Q: The target is UPF0102 protein Acin_0406 from Acidaminococcus: MHERTRFGRWGERAAAAYLRHQGYIIEAQNYSSSHGELDLVARKGHLLVFVEVKSRRTDLYGRPRDAVTEEKAARIRETAYEYLQDHKRPGDRIRYDVIEIMMLFGHFQLNHLKNYL

The starting nanobody is: QVQLQESGGGLVQPGGSLRLSCAASGFTFRYYGMNWVRQAPEKGLEWVSAIFASDGTTYYKDSVKGRFTVSRDNAKNTLYLQMNSLKPEDAAQYYCAKDDFDIGGDSWYRGQGTQVTVSS

Predicted complex (target, then binder):
């Protein structure tokens, strides 16, 4: 089995666990539509957060890394719109976050970038 | 800074047509979905239509389907709403809005609006 696939799934589990610890309820994981995919959809009260999870083992050399491109950001926003047609409640506000997870020498770092798209 | 400027409103008779425009600046227009919303006197904001950035997929409030057409020209940074077969209930101040994915928040980036009046 490909190691990157396992690490990606681990990264998503870690991000979900982190969000639950922060008081969010996870409404959806790996939601798909014809316009794209949402990694996690998390709710805290009337705040609905669409979270892109980026997992990697190292980022040692200072090059630009895994920035969400404008094209991908547009697809995330469009897929969120489709999610909202079926799941929005009155008074909901939305936010777009990125969670970065890096594995370094058997330890991980999690960086929660709020309102990042 | 995001700026949106609506135009093209006016007075028409029932059954008439108008074409609204929205000039956009201060952001990369082609990467953002756009919306039309409207507000009649003594009523809240009402979503009317949306158009996606990626492929131009459109959505309409049921009461305007078949009569209104949203479109965009990315080269001109302009959003349009063609309104046909106008009814008195369509009379409102019309706004374009950039953040079609933050509709529950207070951060509607919209301009001054343009007034559509429908009367005989």
């Amino acid at each position: 089995m490909h190691e990157r696939t396992r690490f990606g799934r681990w990264g998503e589990r870690a991000a979900a666990a982190y969000l639950r610890h922060q008081g969010y309820i996870i409404e959806a994981q790996n939601y798909s539509s014809s316009h794209g995919e949402l990694d996690l959809v998390a709710r805290k009260g009337h705040l609905l957060v669409f979270v892109e999870v980026k997992s990697r083992r190292t980022d040692l050399y200072g090059r630009p890394r895994d920035a969400v491109t404008e094209e991908k950001a547009a697809r995330i926003r469009e897929t969120a719109y489709e999610y909202l047609q079926d799941h929005k409640r009155p008074g909901d506000r939305i936010r777009y976050d990125v969670i970065e997870i890096m594995m370094l020498f058997g330890h991980f770092q999690l960086n929660h970038l709020k309102n990042y798209l | 800074q995001v700026q949106l400027q609506e135009s093209g409103g006016g007075l028409v008779q029932p059954g008439g047509s108008l074409r609204l425009s929205c000039a956009a600046s201060g952001f990369t227009f082609r990467y953002y979905g756009m919306n039309w919303v409207r507000q009649a006197p003594e009523k809240g904001l009402e979503w009317v239509s949306a158009i996606f950035a990626s492929d131009g997929t459109t959505y309409y409030k049921d009461s305007v389907k078949g009569r209104f057409t949203v479109s965009r020209d990315n080269a001109k940074n302009t959003l349009y709403l063609q309104m046909n077969s106008l009814k008195p209930e369509d009379a409102a101040q019309y706004y374009c809005a950039k953040d079609d994915f933050d509709i529950g928040g207070d951060s509607w980036y919209r301009g001054q609006g343009t007034q559509v009046t429908v009367s005989s």

A: Every structure and binding effect discussed here is a computed prediction, with no measurement behind it.

Q: What does Y31N, in the nanobody's CDR1, do?

A: It is predicted to impair binding. Binder Tyr31 rests against target Glu70 and Glu71, hydrogen-bonds to Glu71 and makes a backbone hydrogen bond to Arg77. The variant has no reliable pose, but asparagine is probably too short to replace the ring's contacts.

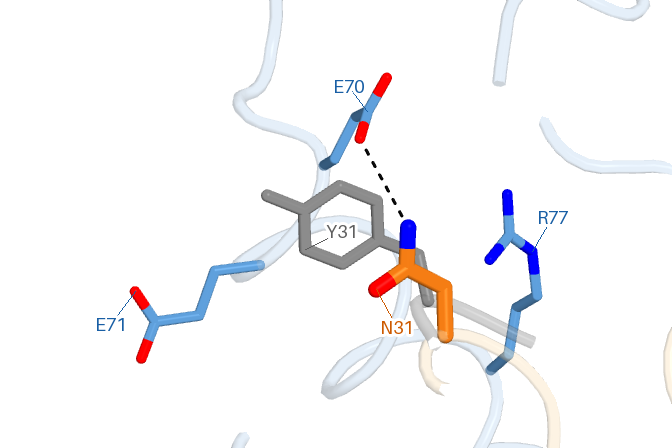
Y31N, with the old side chain gray, the new one orange, and target Glu70, Glu71 and Arg77 blue. Only one of the repeated predictions is pictured each time, with dashes for its possible hydrogen bonds; some don't hold up in repeat predictions, and the text doesn't count them.

Q: And F52R, in CDR2?

A: This replacement is predicted to be damaging. Binder Phe52 lies among target His35, Glu78, Tyr81 and Glu82, while the arginine variant cannot be placed with confidence. Despite its glutamates, this patch seems to prefer a nonpolar ring to a positive charge.

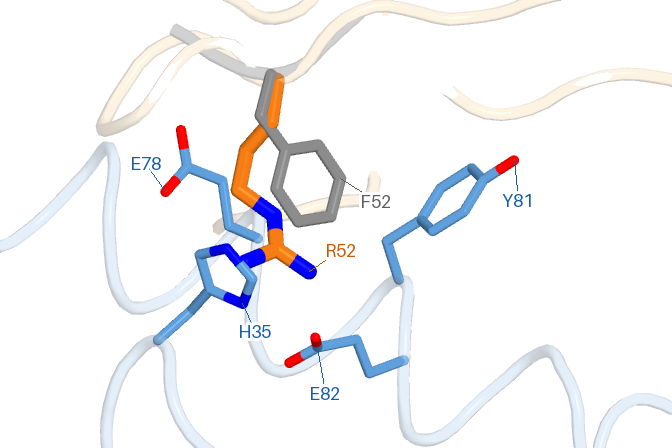
F52R beside target His35, Glu78, Tyr81 and Glu82.

Q: What about I103D with G104D, in CDR3?

A: Together they are predicted to impair binding. Binder Ile103 leans on target Lys88, which Gly104 only grazes. Aspartates could in principle pair with lysine, but no dependable pose emerges. Lost nonpolar contact or crowded charge in an already acidic loop may be responsible.

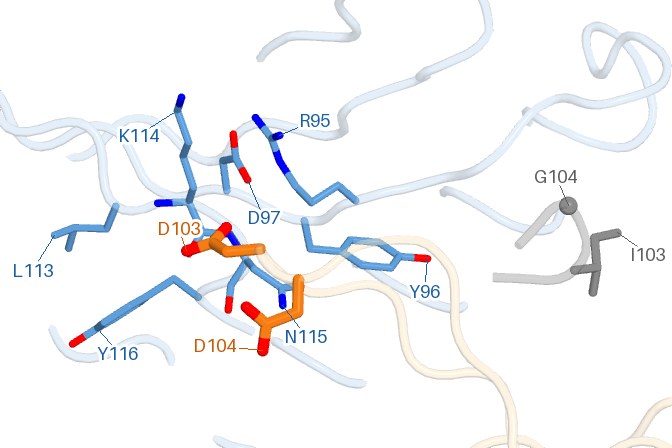
I103D and G104D, with target residues including Arg95, Tyr96 and Lys114.

Q: How does G105Y, in the same loop, fare?

A: It is predicted to be damaging. Binder Gly105 has no consistent target contact and the variant's placement is uncertain, so the contacts offer no explanation.

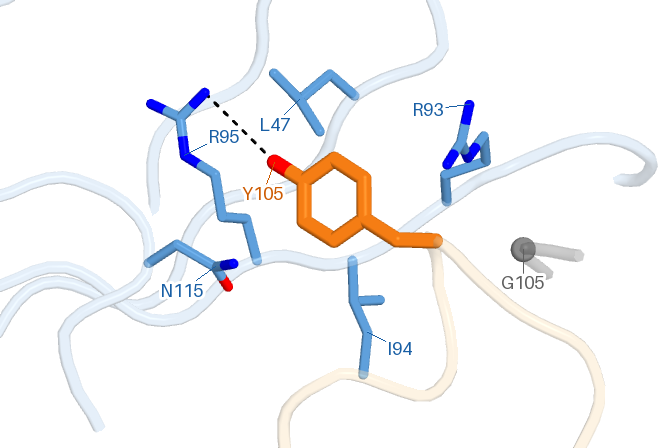
G105Y with target Leu47, Arg93, Ile94 and Arg95.

Q: What if Y31K in CDR1 accompanies D102Y in CDR3?

A: The pair is predicted to impair binding. The binder gives up its ring against target Glu70 and Glu71, along with an aspartate that only brushes Ile94. No trustworthy pose results. Losing Tyr31 is a plausible cause, as with Y31N, though either replacement could contribute.

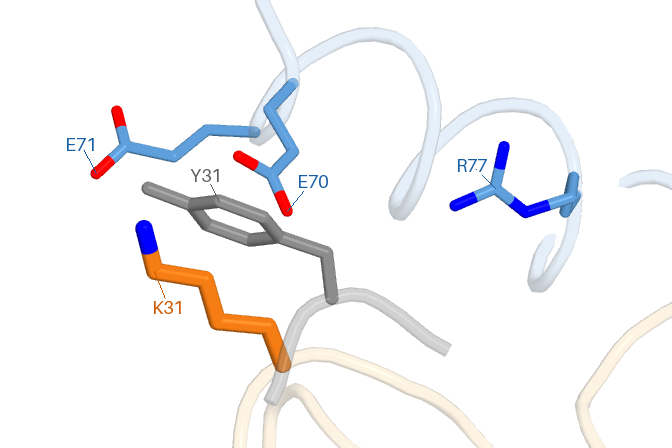
Y31K near target Glu70, Glu71 and Arg77.

Q: And T57R in CDR2 with F101T in CDR3?

A: That combination is predicted to be damaging. Binder Thr57 touches and hydrogen-bonds to target His35, while Phe101 contacts target Arg77, Glu78, Tyr81 and Tyr96. The new arrangement is unresolved; arginine may be too long for the first site, or threonine too small for the second.

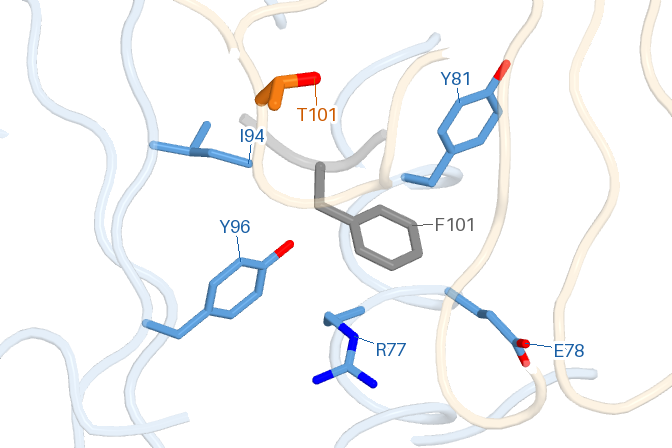
F101T among target Arg77, Glu78, Tyr81 and Tyr96.

Q: What do T57V and F101W do at those positions?

A: They too are predicted to impair binding, and leave the pose uncertain. Valine keeps threonine's shape but lacks the hydroxyl for bonding to target His35, and tryptophan may overfill the phenylalanine's space. Their effects cannot be separated.

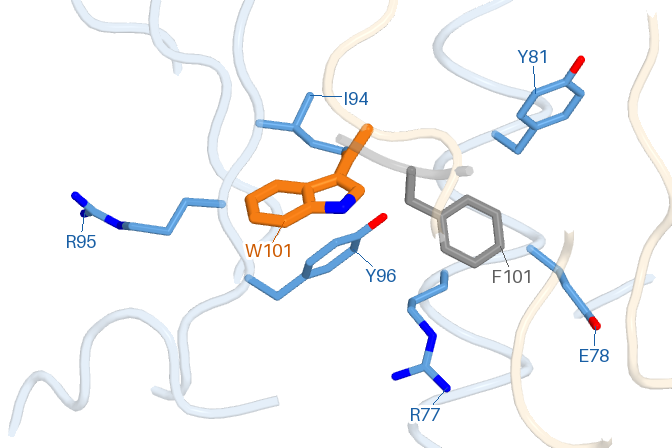
F101W with target Arg77, Glu78, Tyr81 and Tyr96.

Q: How about F52H, in CDR2?

A: Histidine here is predicted to be damaging, so the starting nanobody remains the current lead. No convincing pose replaces the phenylalanine's fit around target His35 and Tyr81, suggesting that a smaller, more polar ring is insufficient.

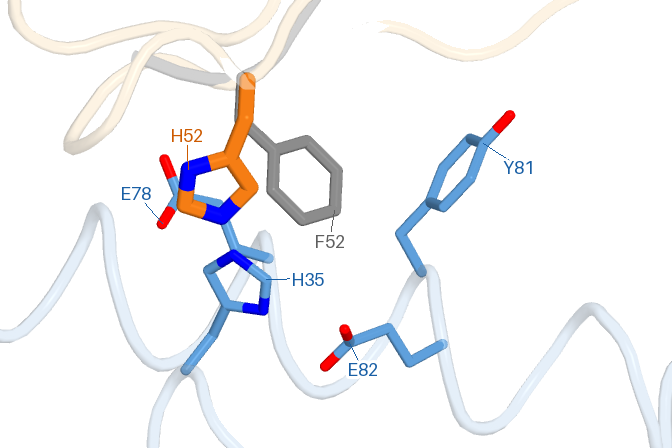
F52H beside target His35, Glu78, Tyr81 and Glu82.

Q: What happens with G33I, in CDR1?

A: It is predicted to improve binding greatly, and this variant becomes the current lead. Binder Gly33 makes no lasting contact, whereas Ile33 nestles against target Arg77, Glu78 and Tyr81. Binder Tyr31 also gains contact with target Ala74. The branched side chain probably fills a gap, since even charged residues offer nonpolar stems to pack against.

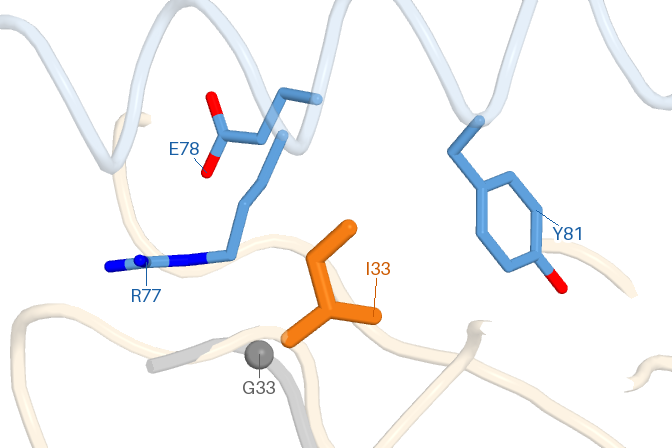
G33I with target Arg77, Glu78 and Tyr81.

Q: With Ile33 carried forward, what does F52A do in CDR2?

A: It is predicted to be severely damaging. The model finds no secure pose, and a methyl group presumably cannot span the surface from target His35 to Glu82 that the ring covers.

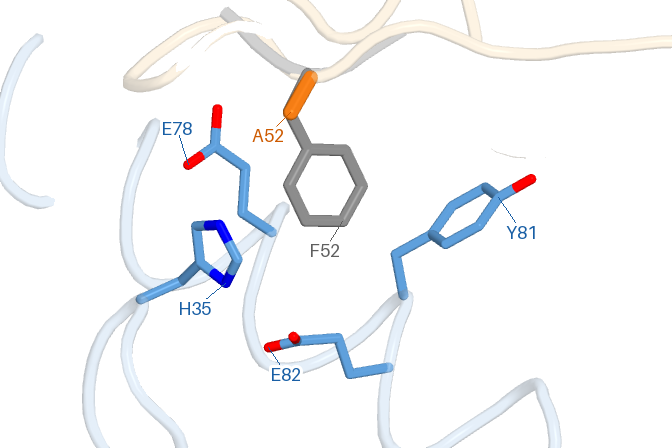
F52A near target His35, Glu78, Tyr81 and Glu82.

Q: And F52R together with F101G, in CDR3?

A: These are predicted to impair binding sharply. In the current lead, binder Phe52 holds its usual patch, while Phe101 now lies against target Ile94. Without both rings, the placement is unreliable. F52R is unfavorable alone, so the glycine's share is unclear.

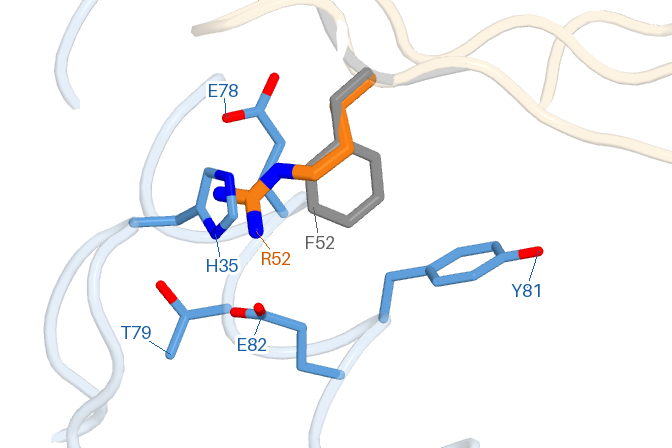
F52R with target His35, Glu78, Thr79, Tyr81 and Glu82.

Q: What about I33M in CDR1 with Y59E in CDR2?

A: The pair is predicted to be highly damaging. Of isoleucine's target partners, Met33 keeps Tyr81 but loses Arg77 and Glu78. Binder Glu59 scarcely reaches Tyr81, on which Tyr59 rests. Binder Ala50 also leaves that ring, and Thr57 loses its hydrogen bond to target His35. The enclosure around Tyr81 appears to loosen.

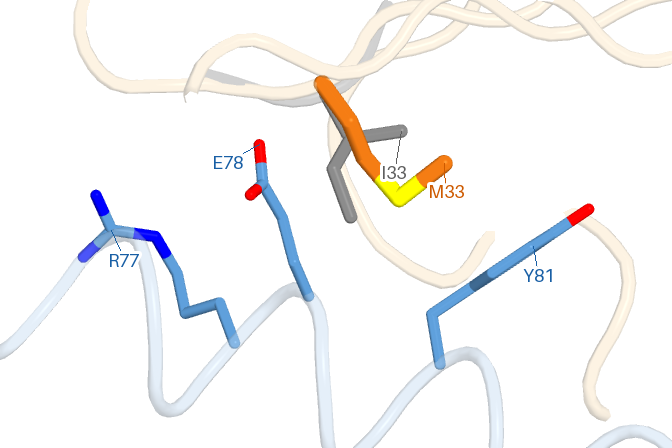
I33M beside target Arg77, Glu78 and Tyr81.

Q: How do I103L and D106F, both in CDR3, fare?

A: They are predicted to be advantageous, and both join the current lead. Binder Ile103 contacts target Tyr81 and makes a backbone hydrogen bond to Lys88; Leu103 instead fits against Tyr81, Leu84 and Lys88. Binder Asp106 has no stable partner, but Phe106 covers target Leu47, Arg93, Ile94 and Arg95.

Elsewhere, binder Thr28 and Asp100 gain hydrogen bonds to target Glu70 and Tyr96, respectively, and binder Tyr59 reaches target Gln85. Broader nonpolar contact probably helps, though neither replacement can take sole credit.

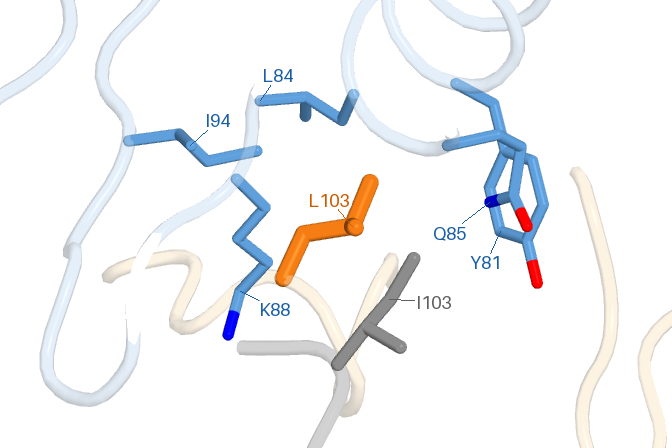
I103L among target Tyr81, Leu84, Gln85 and Lys88.

Q: What do G104W and F106Q do in that loop?

A: They are predicted to be tolerated, with essentially no change, so the current lead stays. Binder Gly104 forms a backbone-to-backbone hydrogen bond with target Ile94, whereas Trp104 merely skims Lys88. Gln106 retains only target Arg93. The binder also loses its Ile33 contact with target Arg77, its Tyr59 contact with Gln85 and its Asp100 bond to Tyr96. A new salt bridge from binder Asp99 to target Arg77 may compensate, but the contacts do not fully explain the tie.

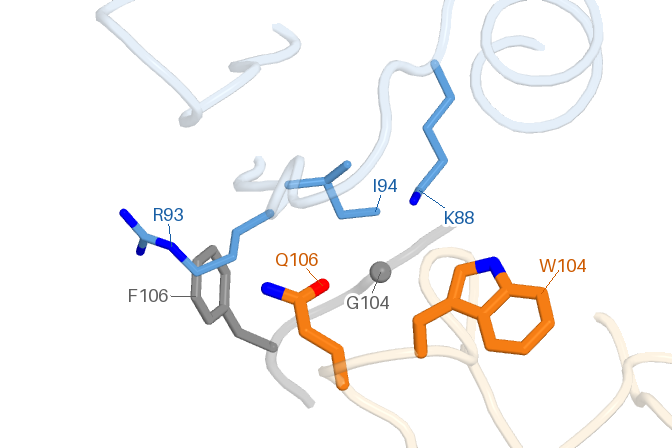
F106Q and G104W with target Lys88, Arg93 and Ile94.

Q: And F52N with D55Q, in CDR2?

A: This pair is predicted to impair binding severely. It removes the Phe52 ring and changes binder Asp55, a hydrogen-bond partner of target His35. The new contacts cannot be trusted, but the result fits the other replacements of Phe52.

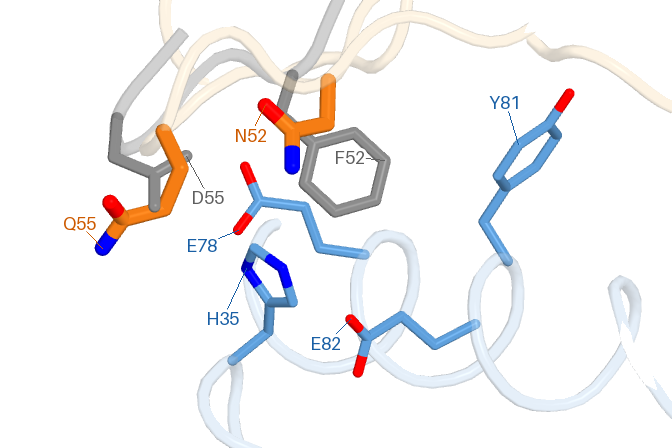
F52N and D55Q near target His35, Glu78, Tyr81 and Glu82.

Q: What of Y32D in CDR1 with S54Q in CDR2?

A: They are predicted to be very damaging. Binder Tyr32 lies against target Arg77, and Ser54 hydrogen-bonds to target Glu78 through both backbone and side chain. With no clear pose for the variant, the lost ring and the bulkier glutamine are both possible causes.

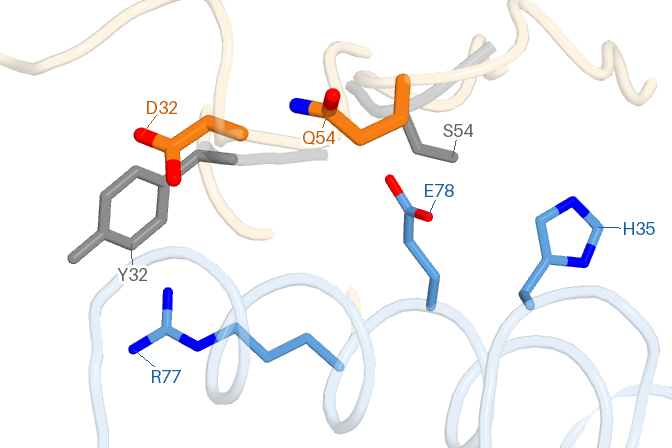
S54Q and Y32D with target His35, Arg77 and Glu78.

Q: How about A53R in CDR2 with D102H in CDR3?

A: These are predicted to improve binding, and both enter the current lead. Binder Arg53 keeps alanine's backbone hydrogen bond to target Glu78, adds salt bridges to Glu71 and Glu78, and lies along Ala74 and Glu78. Binder Asp102 hardly meets target Tyr81 and Lys88, whereas His102 packs against Tyr81 and hydrogen-bonds to it.

Together, the matched charges and added ring contact apparently outweigh the losses: binder Ser54 no longer bonds to target Glu78, and Ile33 leaves target Arg77.

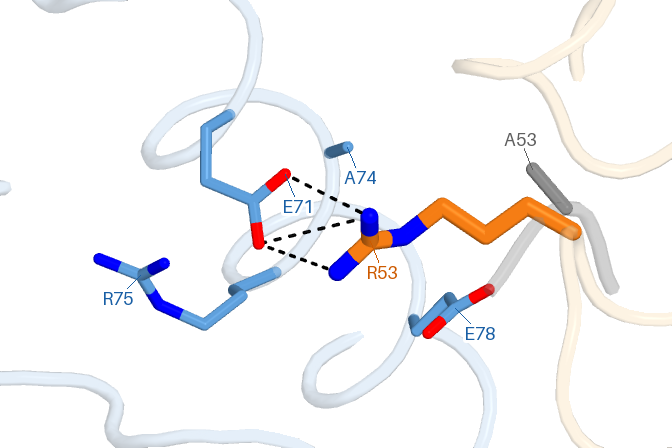
A53R beside target Glu71, Ala74, Arg75 and Glu78.

Q: What follows from I33K in CDR1 with Y59L in CDR2?

A: The combination is predicted to be strongly damaging, and the nanobody sits differently. Binder position 33 moves from target Glu78 and Tyr81 to Gln85 and Lys88, with a backbone hydrogen bond to Gln85. Position 59 trades target Tyr81 and Gln85 for Arg89. Disrupted packing around Tyr81 is again a likely cause.

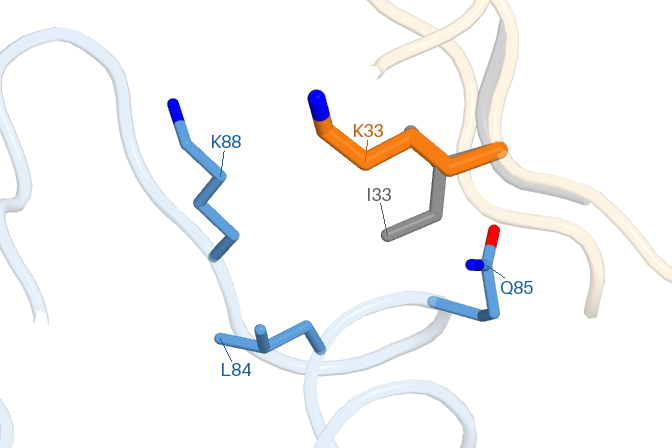
I33K with target Leu84, Gln85 and Lys88.

Q: And R53K in CDR2 with G104A in CDR3?

A: They are predicted to impair binding greatly. Binder Lys53 keeps arginine's packing, backbone bond and salt bridge to target Glu71, but loses the bridge to Glu78. Ala104 loses glycine's backbone bond to target Ile94 and only brushes Asp92, Arg93 and Ile94. Binder Thr28 also releases target Glu70. Arginine's broad charged tip, glycine's flexibility or both may matter, although the Ile94 bond also disappears in the tolerated variant containing G104W.

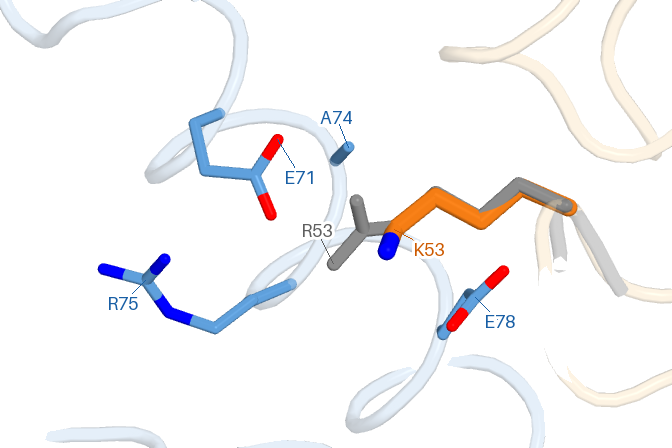
R53K near target Glu71, Ala74, Arg75 and Glu78.

Q: Which design comes out best overall?

A: The one carrying G33I, A53R, D102H, I103L and D106F. It is predicted to bind far better than the start, with a confidently modelled interface.

Its sequence is: QVQLQESGGGLVQPGGSLRLSCAASGFTFRYYIMNWVRQAPEKGLEWVSAIFRSDGTTYYKDSVKGRFTVSRDNAKNTLYLQMNSLKPEDAAQYYCAKDDFHLGGFSWYRGQGTQVTVSS

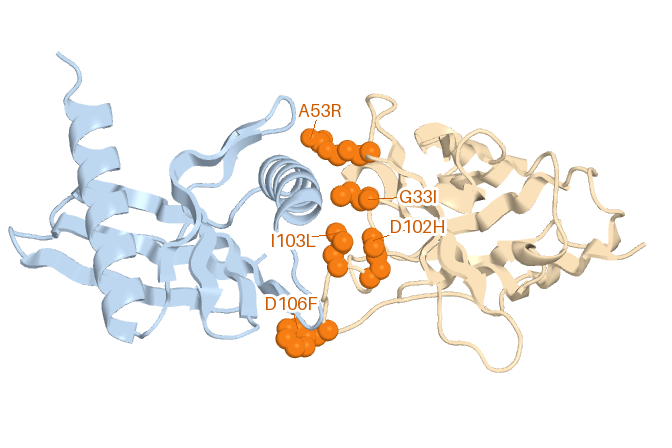
The final complex, with the target pale blue, the binder pale orange and side chains that differ from the start as orange spheres.

Q: What does this target want from a binder?

A: The predictions favor close packing around the target helix bearing Glu78 and Tyr81. The clearest evidence supports a branched, nonpolar isoleucine at binder position 33 and phenylalanine at 52. Binder Ala50, Tyr59, His102 and Leu103 complete the surroundings of Tyr81, while the rings at binder positions 31 and 32 cover target Glu70, Glu71, Ala74 and Arg77.

Around that core, paired replacements suggest a preference for arginine at 53 to bridge target Glu71 and Glu78, and short hydrogen-bonding side chains at 55 and 57 facing target His35. Binder Gly104 and Phe106 extend the interface onto the target's strands, though tryptophan and glutamine together are tolerated there.

The predictions disfavor replacing Phe52, removing the Tyr31 ring, putting tyrosine at 105, or placing aspartates at both 103 and 104. Variants that alter Ile33 with Tyr59, or that replace Phe101, also fare poorly. Charge appears most useful when it adds to existing packing, so avoid trading a well-fitted ring for a charged side chain just because an opposite charge lies nearby.